Designing a nanobody against a Streptomyces DUF3179 protein

An aspartate lies on a strand at the heart of this site, between a phenylalanine on one side and an alanine and a methionine on the other. It belongs to the target, a DUF3179 domain-containing protein from Streptomyces, shown here as what may be a single domain. The binder is a nanobody (VHH). Every structure and every effect on binding below is a computed prediction, not a measurement.

Target sequence: MLARDRSGRLADKDVVVGVRRGPHRLAISKERIEREGSVRAELGGAPVTVRWDRNLGTARSARDSDRDPAEAFDAMWFAWYAFYPDTRVLP

Starting nanobody: QVQLQESGGGLVQAGGSLRLSCAVSGIDAKYATVYWYRQAPGKQRELVAIIFNYDPAAYADSAKGRFTISRDNTKNTVYLQMDNLKPEDTAVYYCNALRGNTEYWGQGTQVTVSS

In silico complex, binder last:
Amino acid sequence: MLARDRSGRLADKDVVVGVRRGPHRLAISKERIEREGSVRAELGGAPVTVRWDRNLGTARSARDSDRDPAEAFDAMWFAWYAFYPDTRVLP
Amino acid sequence: QVQLQESGGGLVQAGGSLRLSCAVSGIDAKYATVYWYRQAPGKQRELVAIIFNYDPAAYADSAKGRFTISRDNTKNTVYLQMDNLKPEDTAVYYCNALRGNTEYWGQGTQVTVSS
């Protein structure tokens, strides 16, 4: 049985862009990234930027970090949380 | 129009293998996150495996070590390789794709594992 987030910070079917850098995980509301064009955060002691790509209809990690590049993925919130329950979250 | 079509199900002896396919049309599967679910009779649908856009995978505990999800971008198809099958793997298997904020579902393929 999959663990569920009970905090109410995101709904189960909300779409996030999940970001990984080494052992560190961050989920960012996809609606927020689309609305703002890009979102910058700290992850694993270094900045990460995710930028909306209109052609893809999703966000990508920006190529502005040369060390420990972050990977960005689309997921429904419930699925991201089930596999990464210690994830940080930007709703 | 986006369509997902599962295939590759069937009857197999315990210990055997099957490869399920989820053929995707109308979107480029490389940019979608694709989920495999299964639902056994009288049970809730359960998530089995995920392949995220750009290819990393995650697996439910029941699937780890036995199942492998993969994508062939030249065929726009996602696969679920199922090895060492057990009777408890008997279920209808569904693929589901998330692109943007929209889910798309296939119709399912039956997998039956006999003891």

Numbering runs sequentially along each chain and follows no antibody scheme. The aspartate is the target's Asp74, and the nanobody's Thr33 and Asn53 hydrogen bond to its backbone. Each mutant is made from, and compared with, the best design so far, called the parent sequence. All changes are in the nanobody.

1. Does Tyr54→Ile gain or lose affinity for the target? It is predicted to lose affinity. Tyr54, in CDR2, only grazes the target's Leu56 and Ala72, yet with isoleucine the nanobody has no reliable pose. Such light contacts do not explain the loss; the branched side chain may suit the loop's shape less well.

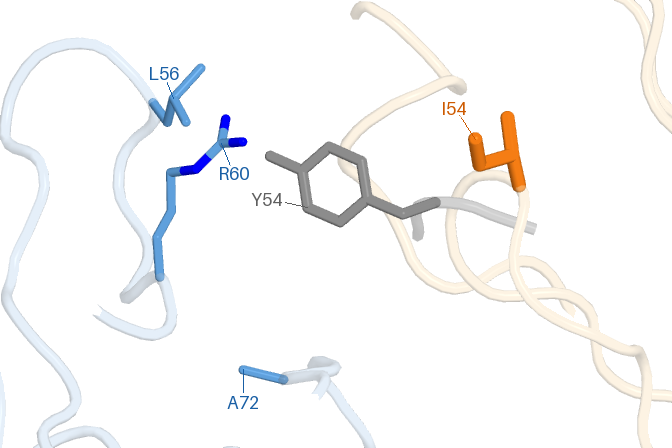
Tyr54→Ile, laid onto the parent's pose near the target's Leu56, Arg60 and Ala72, with the old side chain gray, the new one orange and target residues blue. Each close-up shows one of several predicted models, with close polar atoms joined by dashes; the discussion ignores those that don't recur across predictions.

2. Would you expect Pro56→Leu to help the nanobody engage the target? No, it should hinder engagement. Pro56, in CDR2, rests against the target's Arg20 and Phe73, and the mutant cannot be placed with confidence. Proline restrains the backbone, and in this parent sequence the loop may depend on that stiffness.

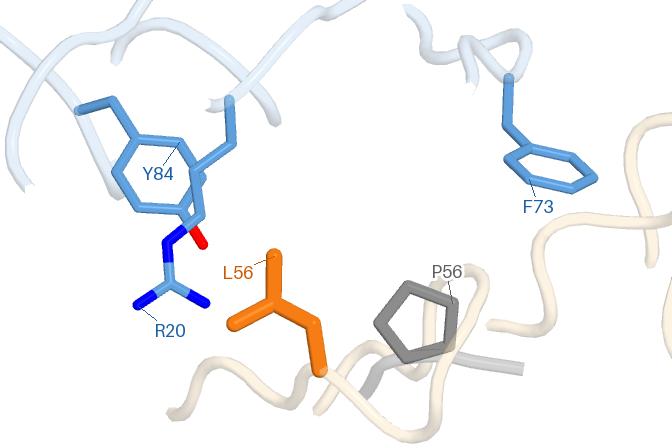
Pro56→Leu with the target's Arg20, Phe73 and Tyr84.

3. After Asn101→Phe, does binding go down? No, predicted binding goes up. Asn101, in CDR3, only brushes the target's Val15 and Lys30. Phenylalanine lies against both and reaches Glu31, Glu34 and Trp52 as well. Although several of these residues are charged, their carbon stems offer a greasy surface that a flat ring can plausibly cover. This mutant becomes the parent sequence.

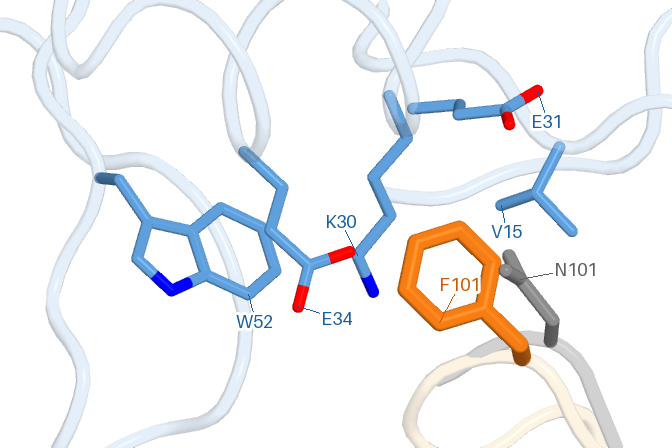
Asn101→Phe with the target's Val15, Lys30, Glu31, Glu34 and Trp52.

4. True or false: Glu103→Gln strengthens binding. False; predicted binding gets much weaker. Glu103, in CDR3, forms a salt bridge with the target's Lys13 and leans on Met76. Glutamine keeps the Met76 contact but has no charge to pair with the lysine, the likely cause of the loss. Elsewhere, the nanobody's Tyr54 gains contact with the target's Phe73, while its Tyr37 leaves the target's Phe78.

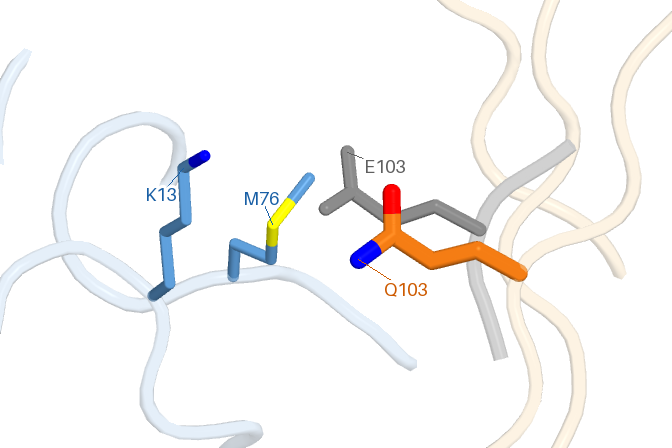
Glu103→Gln with the target's Lys13 and Met76.

5. Suppose Glu103→Trp were introduced. What would happen to binding? It would probably weaken. Tryptophan lies against both Lys13 and Met76 of the target, but the salt bridge is gone. Covering the lysine with a ring seems an incomplete substitute for pairing with its charge.

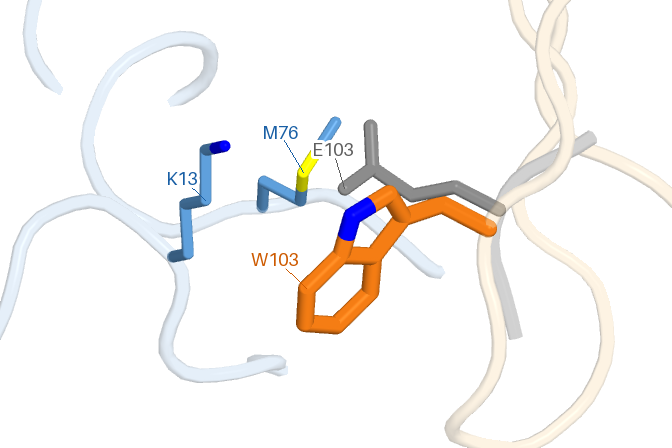
Glu103→Trp with the target's Lys13 and Met76.

6. Does Phe101→Ile gain or lose affinity? It loses a great deal of predicted affinity. Isoleucine still meets the target's Val15 and Lys30 but falls short of Glu31, Glu34 and Trp52. The nanobody's Ile50 and Leu98 pick up contacts with the target's Ala79 and Met76, respectively, without making up the difference. Being hydrophobic is apparently not enough at position 101.

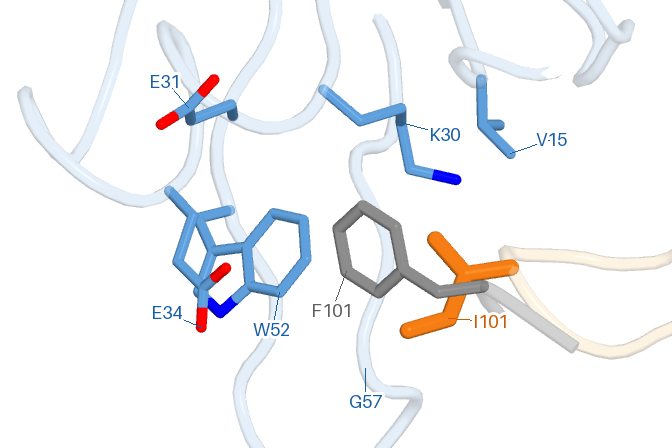
Phe101→Ile with the target's Val15, Lys30, Glu31, Glu34 and Trp52.

7. Would you expect Gly100→Arg to help engagement? Yes, it should help. The backbone of Gly100, in CDR3, hydrogen bonds to the target's Lys30. Arginine preserves that bond, adds one to the backbone of the target's Asn55 and settles against Gly57. Its long side chain probably helps by reaching surface that glycine leaves unused. The change is carried forward into the parent sequence.

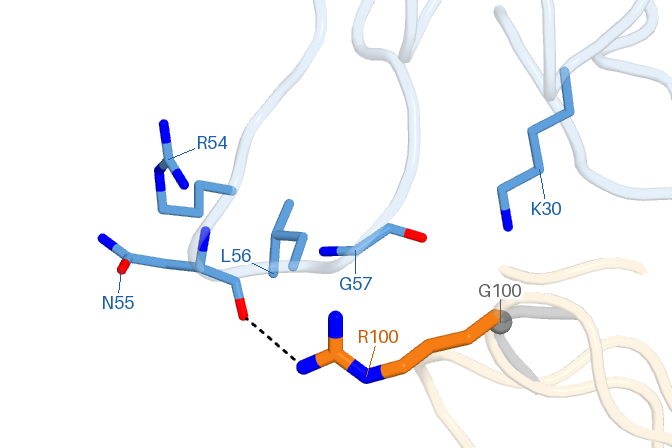
Gly100→Arg with the target's Lys30, Asn55 and Gly57.

8. After Asn53→Tyr, does binding go down? Yes, predicted binding falls sharply. Asn53, in CDR2, hydrogen bonds to the backbone of the target's Asp74, and with tyrosine no dependable pose emerges. A short amide suits a close approach to a strand, whereas a bulky ring probably cannot make the same bond in the same space.

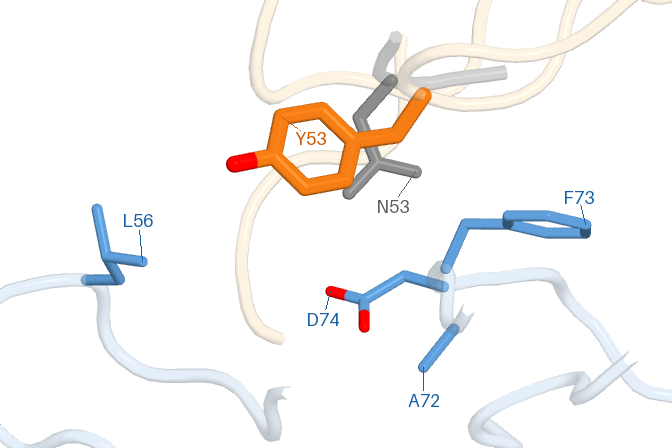
Asn53→Tyr with the target's Leu56, Ala72, Phe73 and Asp74.

9. True or false: Arg99→Gly strengthens binding. False; binding is predicted to be far weaker. Arg99, in CDR3, hydrogen bonds to the backbone of the target's Leu56. Glycine loses that bond and only skims the target's Lys30 and Asp74, though the nanobody's Leu98 gains contact with the target's Met76. Beyond removing an anchor, glycine may leave the loop too flexible.

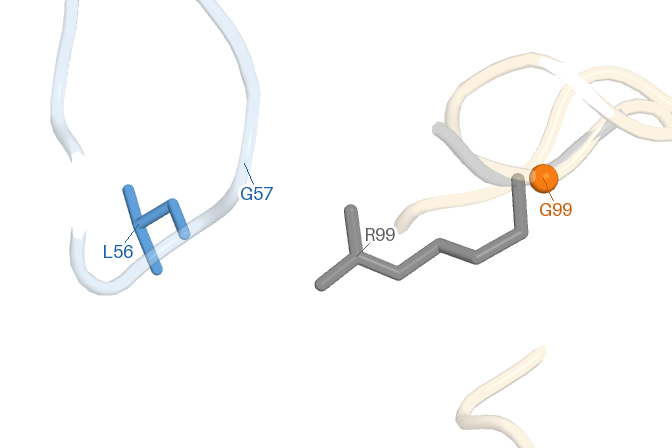
Arg99→Gly with the target's Leu56 and Gly57.

10. Suppose Tyr54→Leu and Glu103→Ser were introduced together. What would happen to binding? It would probably weaken. In this parent sequence Tyr54 lies against the target's Phe73, while leucine finds no lasting contact. Serine still touches the target's Met76 but gives up the salt bridge to Lys13. Either change could be responsible. The contacts do not explain why this pair costs less than Glu103→Gln did.

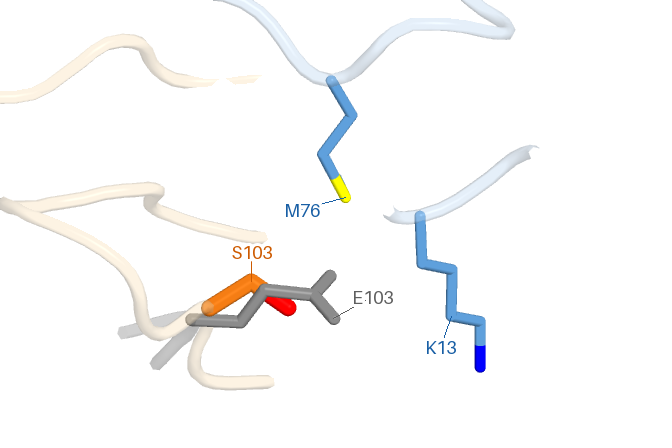
Glu103→Ser with the target's Lys13 and Met76.

11. Does Phe101→Trp gain or lose affinity? Neither; predicted affinity is about the same. Tryptophan covers the target's Val15, Lys30, Glu31 and Glu34 as phenylalanine does, but misses Trp52. This suggests that an aromatic face across the helix residues matters more than that particular contact. The parent sequence keeps Phe101.

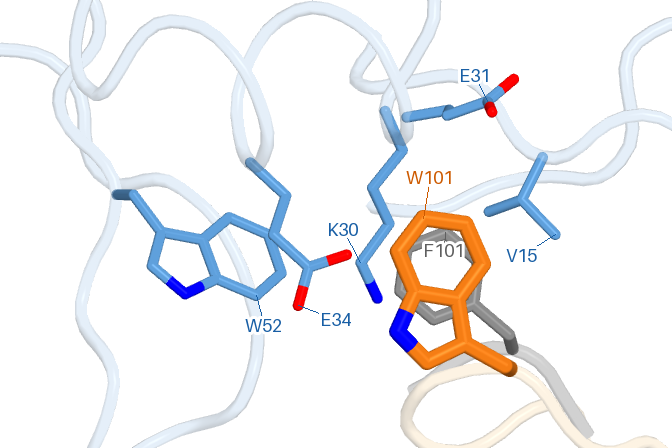
Phe101→Trp with the target's Val15, Lys30, Glu31, Glu34 and Trp52.

12. Would you expect Phe101→Gln to help engagement? No, it should hinder engagement severely. Glutamine retains only the target's Val15 and Lys30, and the nanobody's neighboring Arg100 comes away from the target's Gly57. A narrow, polar side chain seems unable to cover the patch as a ring does.

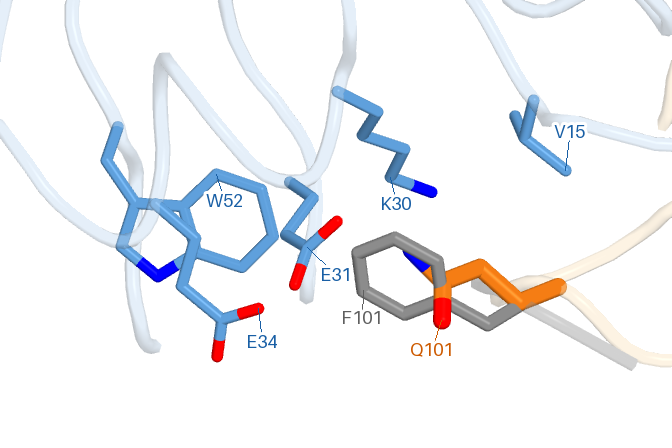
Phe101→Gln with the target's Val15, Lys30, Glu31, Glu34 and Trp52.

13. After Phe101→Arg, does binding go down? Yes, predicted binding drops steeply. Arginine touches the target's Val15 and Lys30, hydrogen bonds to the Lys30 backbone and forms a salt bridge with Glu34, but loses the ring's packing against Glu31, Glu34 and Trp52. The nanobody's Arg100 also loses its bond to Lys30, and its Tyr31 leaves the target's Leu56, while its Leu98 gains Met76. An exposed charge pair appears to be a poor trade for the ring.

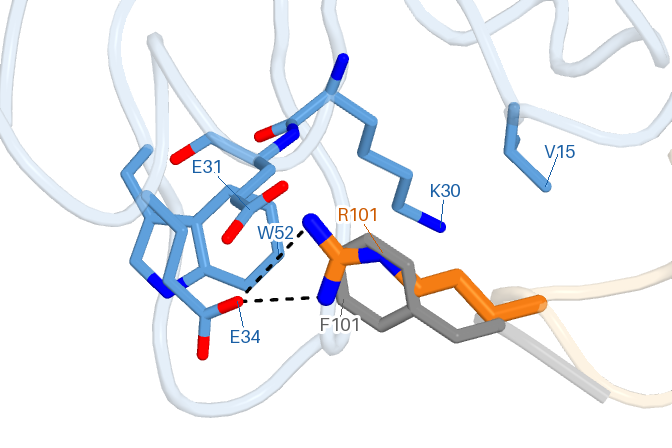
Phe101→Arg with the target's Val15, Lys30, Glu31, Glu34 and Trp52.

14. True or false: Thr33→Arg strengthens binding. False; predicted binding is much weaker. Thr33, in CDR1, hydrogen bonds to the backbone of the target's Asp74, and the mutant has no trustworthy pose. Arginine might seem a natural partner for an aspartate, but the existing bond is to the main chain, and there is probably no room for so long a residue.

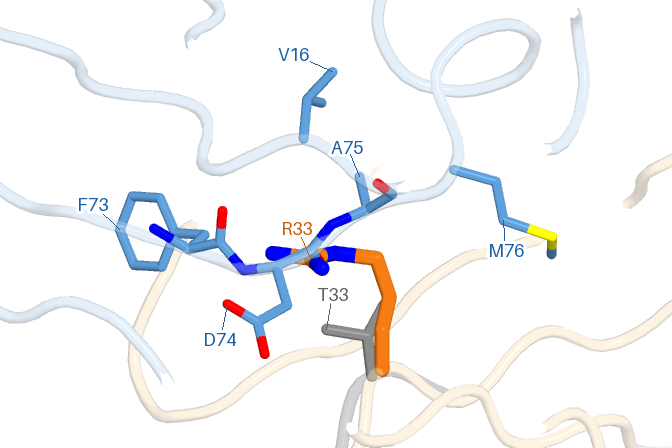
Thr33→Arg, laid onto the parent's pose, with the target's Phe73, Asp74, Ala75 and Met76.

15. Suppose Leu98→Tyr were introduced. What would happen to binding? It would probably weaken greatly. Leu98, in CDR3, nestles against the target's Val15, Asp74 and Ala75. With tyrosine the complex cannot be modelled with confidence, perhaps because the longer, rigid side chain overfills this spot.

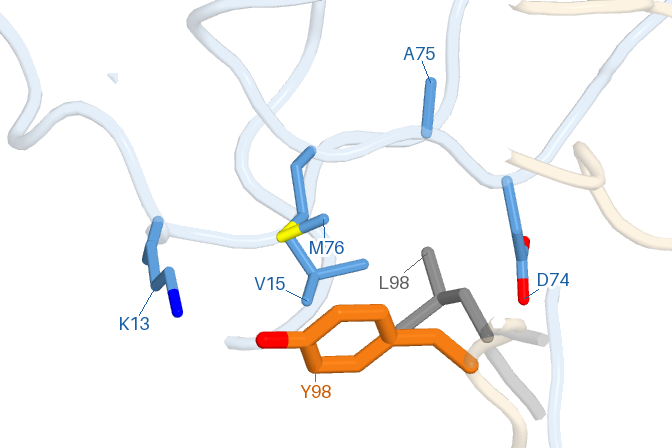
Leu98→Tyr with the target's Val15, Asp74, Ala75 and Met76.

16. Do Pro56→Leu and Ala58→Leu together gain or lose affinity? They gain predicted affinity. In CDR2, the nanobody's new Leu56 keeps proline's contacts with the target's Arg20 and Phe73. Its Leu58 keeps alanine's contact with the target's Phe83 and extends to Tyr84, a reasonable match of leucine to aromatic surface. Pro56→Leu alone fared worse earlier, but CDR3 has changed since then and Ala58→Leu is untested alone, so the credit cannot be divided. Both changes enter the parent sequence.

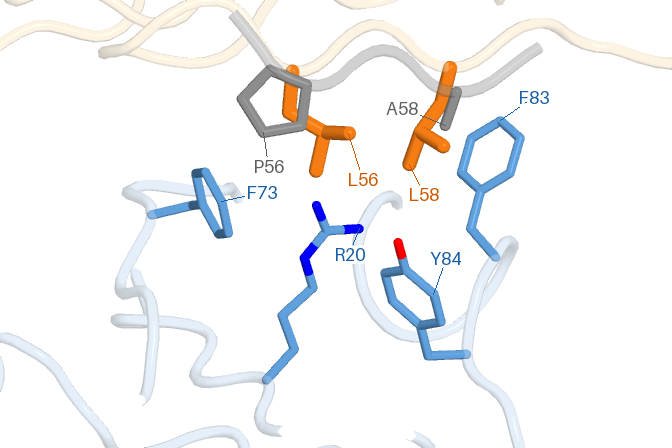
Pro56→Leu and Ala58→Leu with the target's Arg20, Phe73, Phe83 and Tyr84.

17. Would you expect Phe52→Ser to help engagement? No, it should hinder engagement badly. Phe52, in CDR2, sits against the target's Phe73, Ala75 and Trp80, and serine reaches only Phe73. The nanobody's framework residue Leu47 gains contact with the target's Phe83, but a small hydroxyl side chain likely leaves a gap in this hydrophobic cluster.

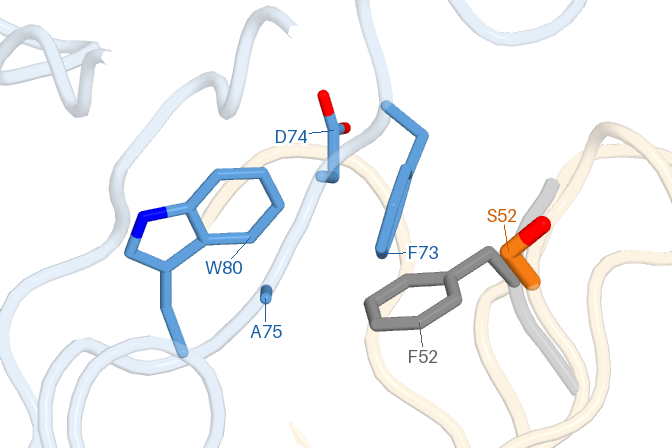
Phe52→Ser with the target's Phe73, Ala75 and Trp80.

18. After Thr33→Asn and Tyr35→Trp together, does binding go down? Yes, predicted binding goes down a long way. In CDR1, Asn33 keeps the bond to the backbone of the target's Asp74 and also presses against that residue, while the nanobody's Asn53 loses its packing there. Trp35 still touches the target's Met76 but lacks tyrosine's hydrogen bond to its backbone and the contact with Ala79. The missing hydroxyl is a plausible cause, though neither change is tested separately.

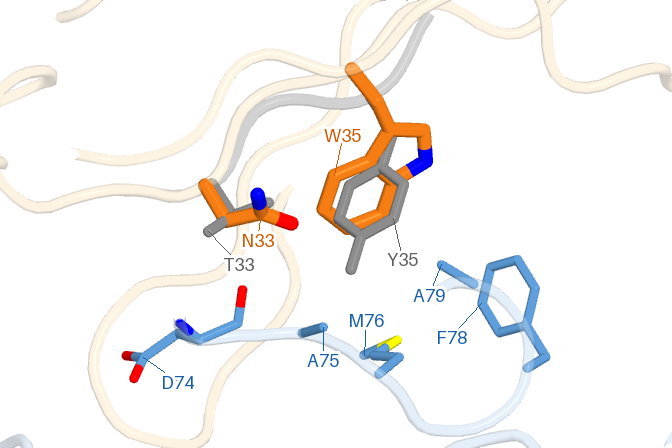
Thr33→Asn and Tyr35→Trp with the target's Asp74, Met76 and Ala79.

19. True or false: Leu98→Val strengthens binding. False; predicted binding is essentially unchanged. Valine keeps the target's Met76 but no longer reaches Val15 or Ala75. Elsewhere, the nanobody's Tyr35 gains the target's Phe78, and its Ile50 and Phe52 gain Ala79. Its Tyr37, Ile50 and Asn53 lose packing against the target's Phe78, Phe83 and Asp74, respectively. The interface seems able to resettle around a smaller aliphatic residue. The parent sequence keeps Leu98.

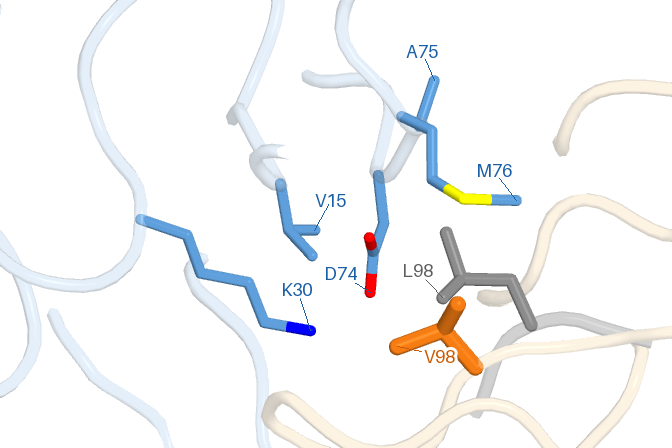
Leu98→Val with the target's Val15, Ala75 and Met76.

The best design overall is mutant 16, which carries Pro56→Leu, Ala58→Leu, Gly100→Arg and Asn101→Phe. It is predicted to bind far better than the starting nanobody, and its interface is modelled with confidence.

Final nanobody: QVQLQESGGGLVQAGGSLRLSCAVSGIDAKYATVYWYRQAPGKQRELVAIIFNYDLALYADSAKGRFTISRDNTKNTVYLQMDNLKPEDTAVYYCNALRRFTEYWGQGTQVTVSS

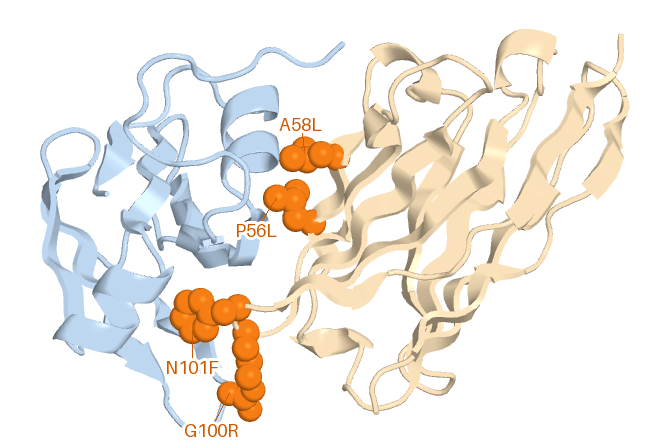
The whole final complex, with the target pale blue, the nanobody pale orange and the side chains that differ from the start as orange spheres.

So what does this target want from a binder? The predictions favor polar groups that meet the backbone of its central strand: the nanobody's compact Thr33 and Asn53 at the target's Asp74, and its Tyr35 at Met76. Around these they favor hydrophobic cover, with Phe52 against the target's Phe73, Ala75 and Trp80. Leucines at nanobody positions 56 and 58 are favored as a pair, and tyrosine fares best of the residues tried at 54.

In CDR3, the predictions favor leucine or valine at 98, arginines at 99 and 100 to reach the target's Leu56 and Gly57, and glutamate at 103 to pair with the target's Lys13. Position 101 does best with phenylalanine or tryptophan spread over the target's Val15, Lys30, Glu31 and Glu34.

They disfavor bulky replacements at nanobody positions 33, 53 and 98, stripping down the side chain at 52 or 99, and removing the charge at 103. They also disfavor giving up the ring at 101, even in exchange for a new salt bridge.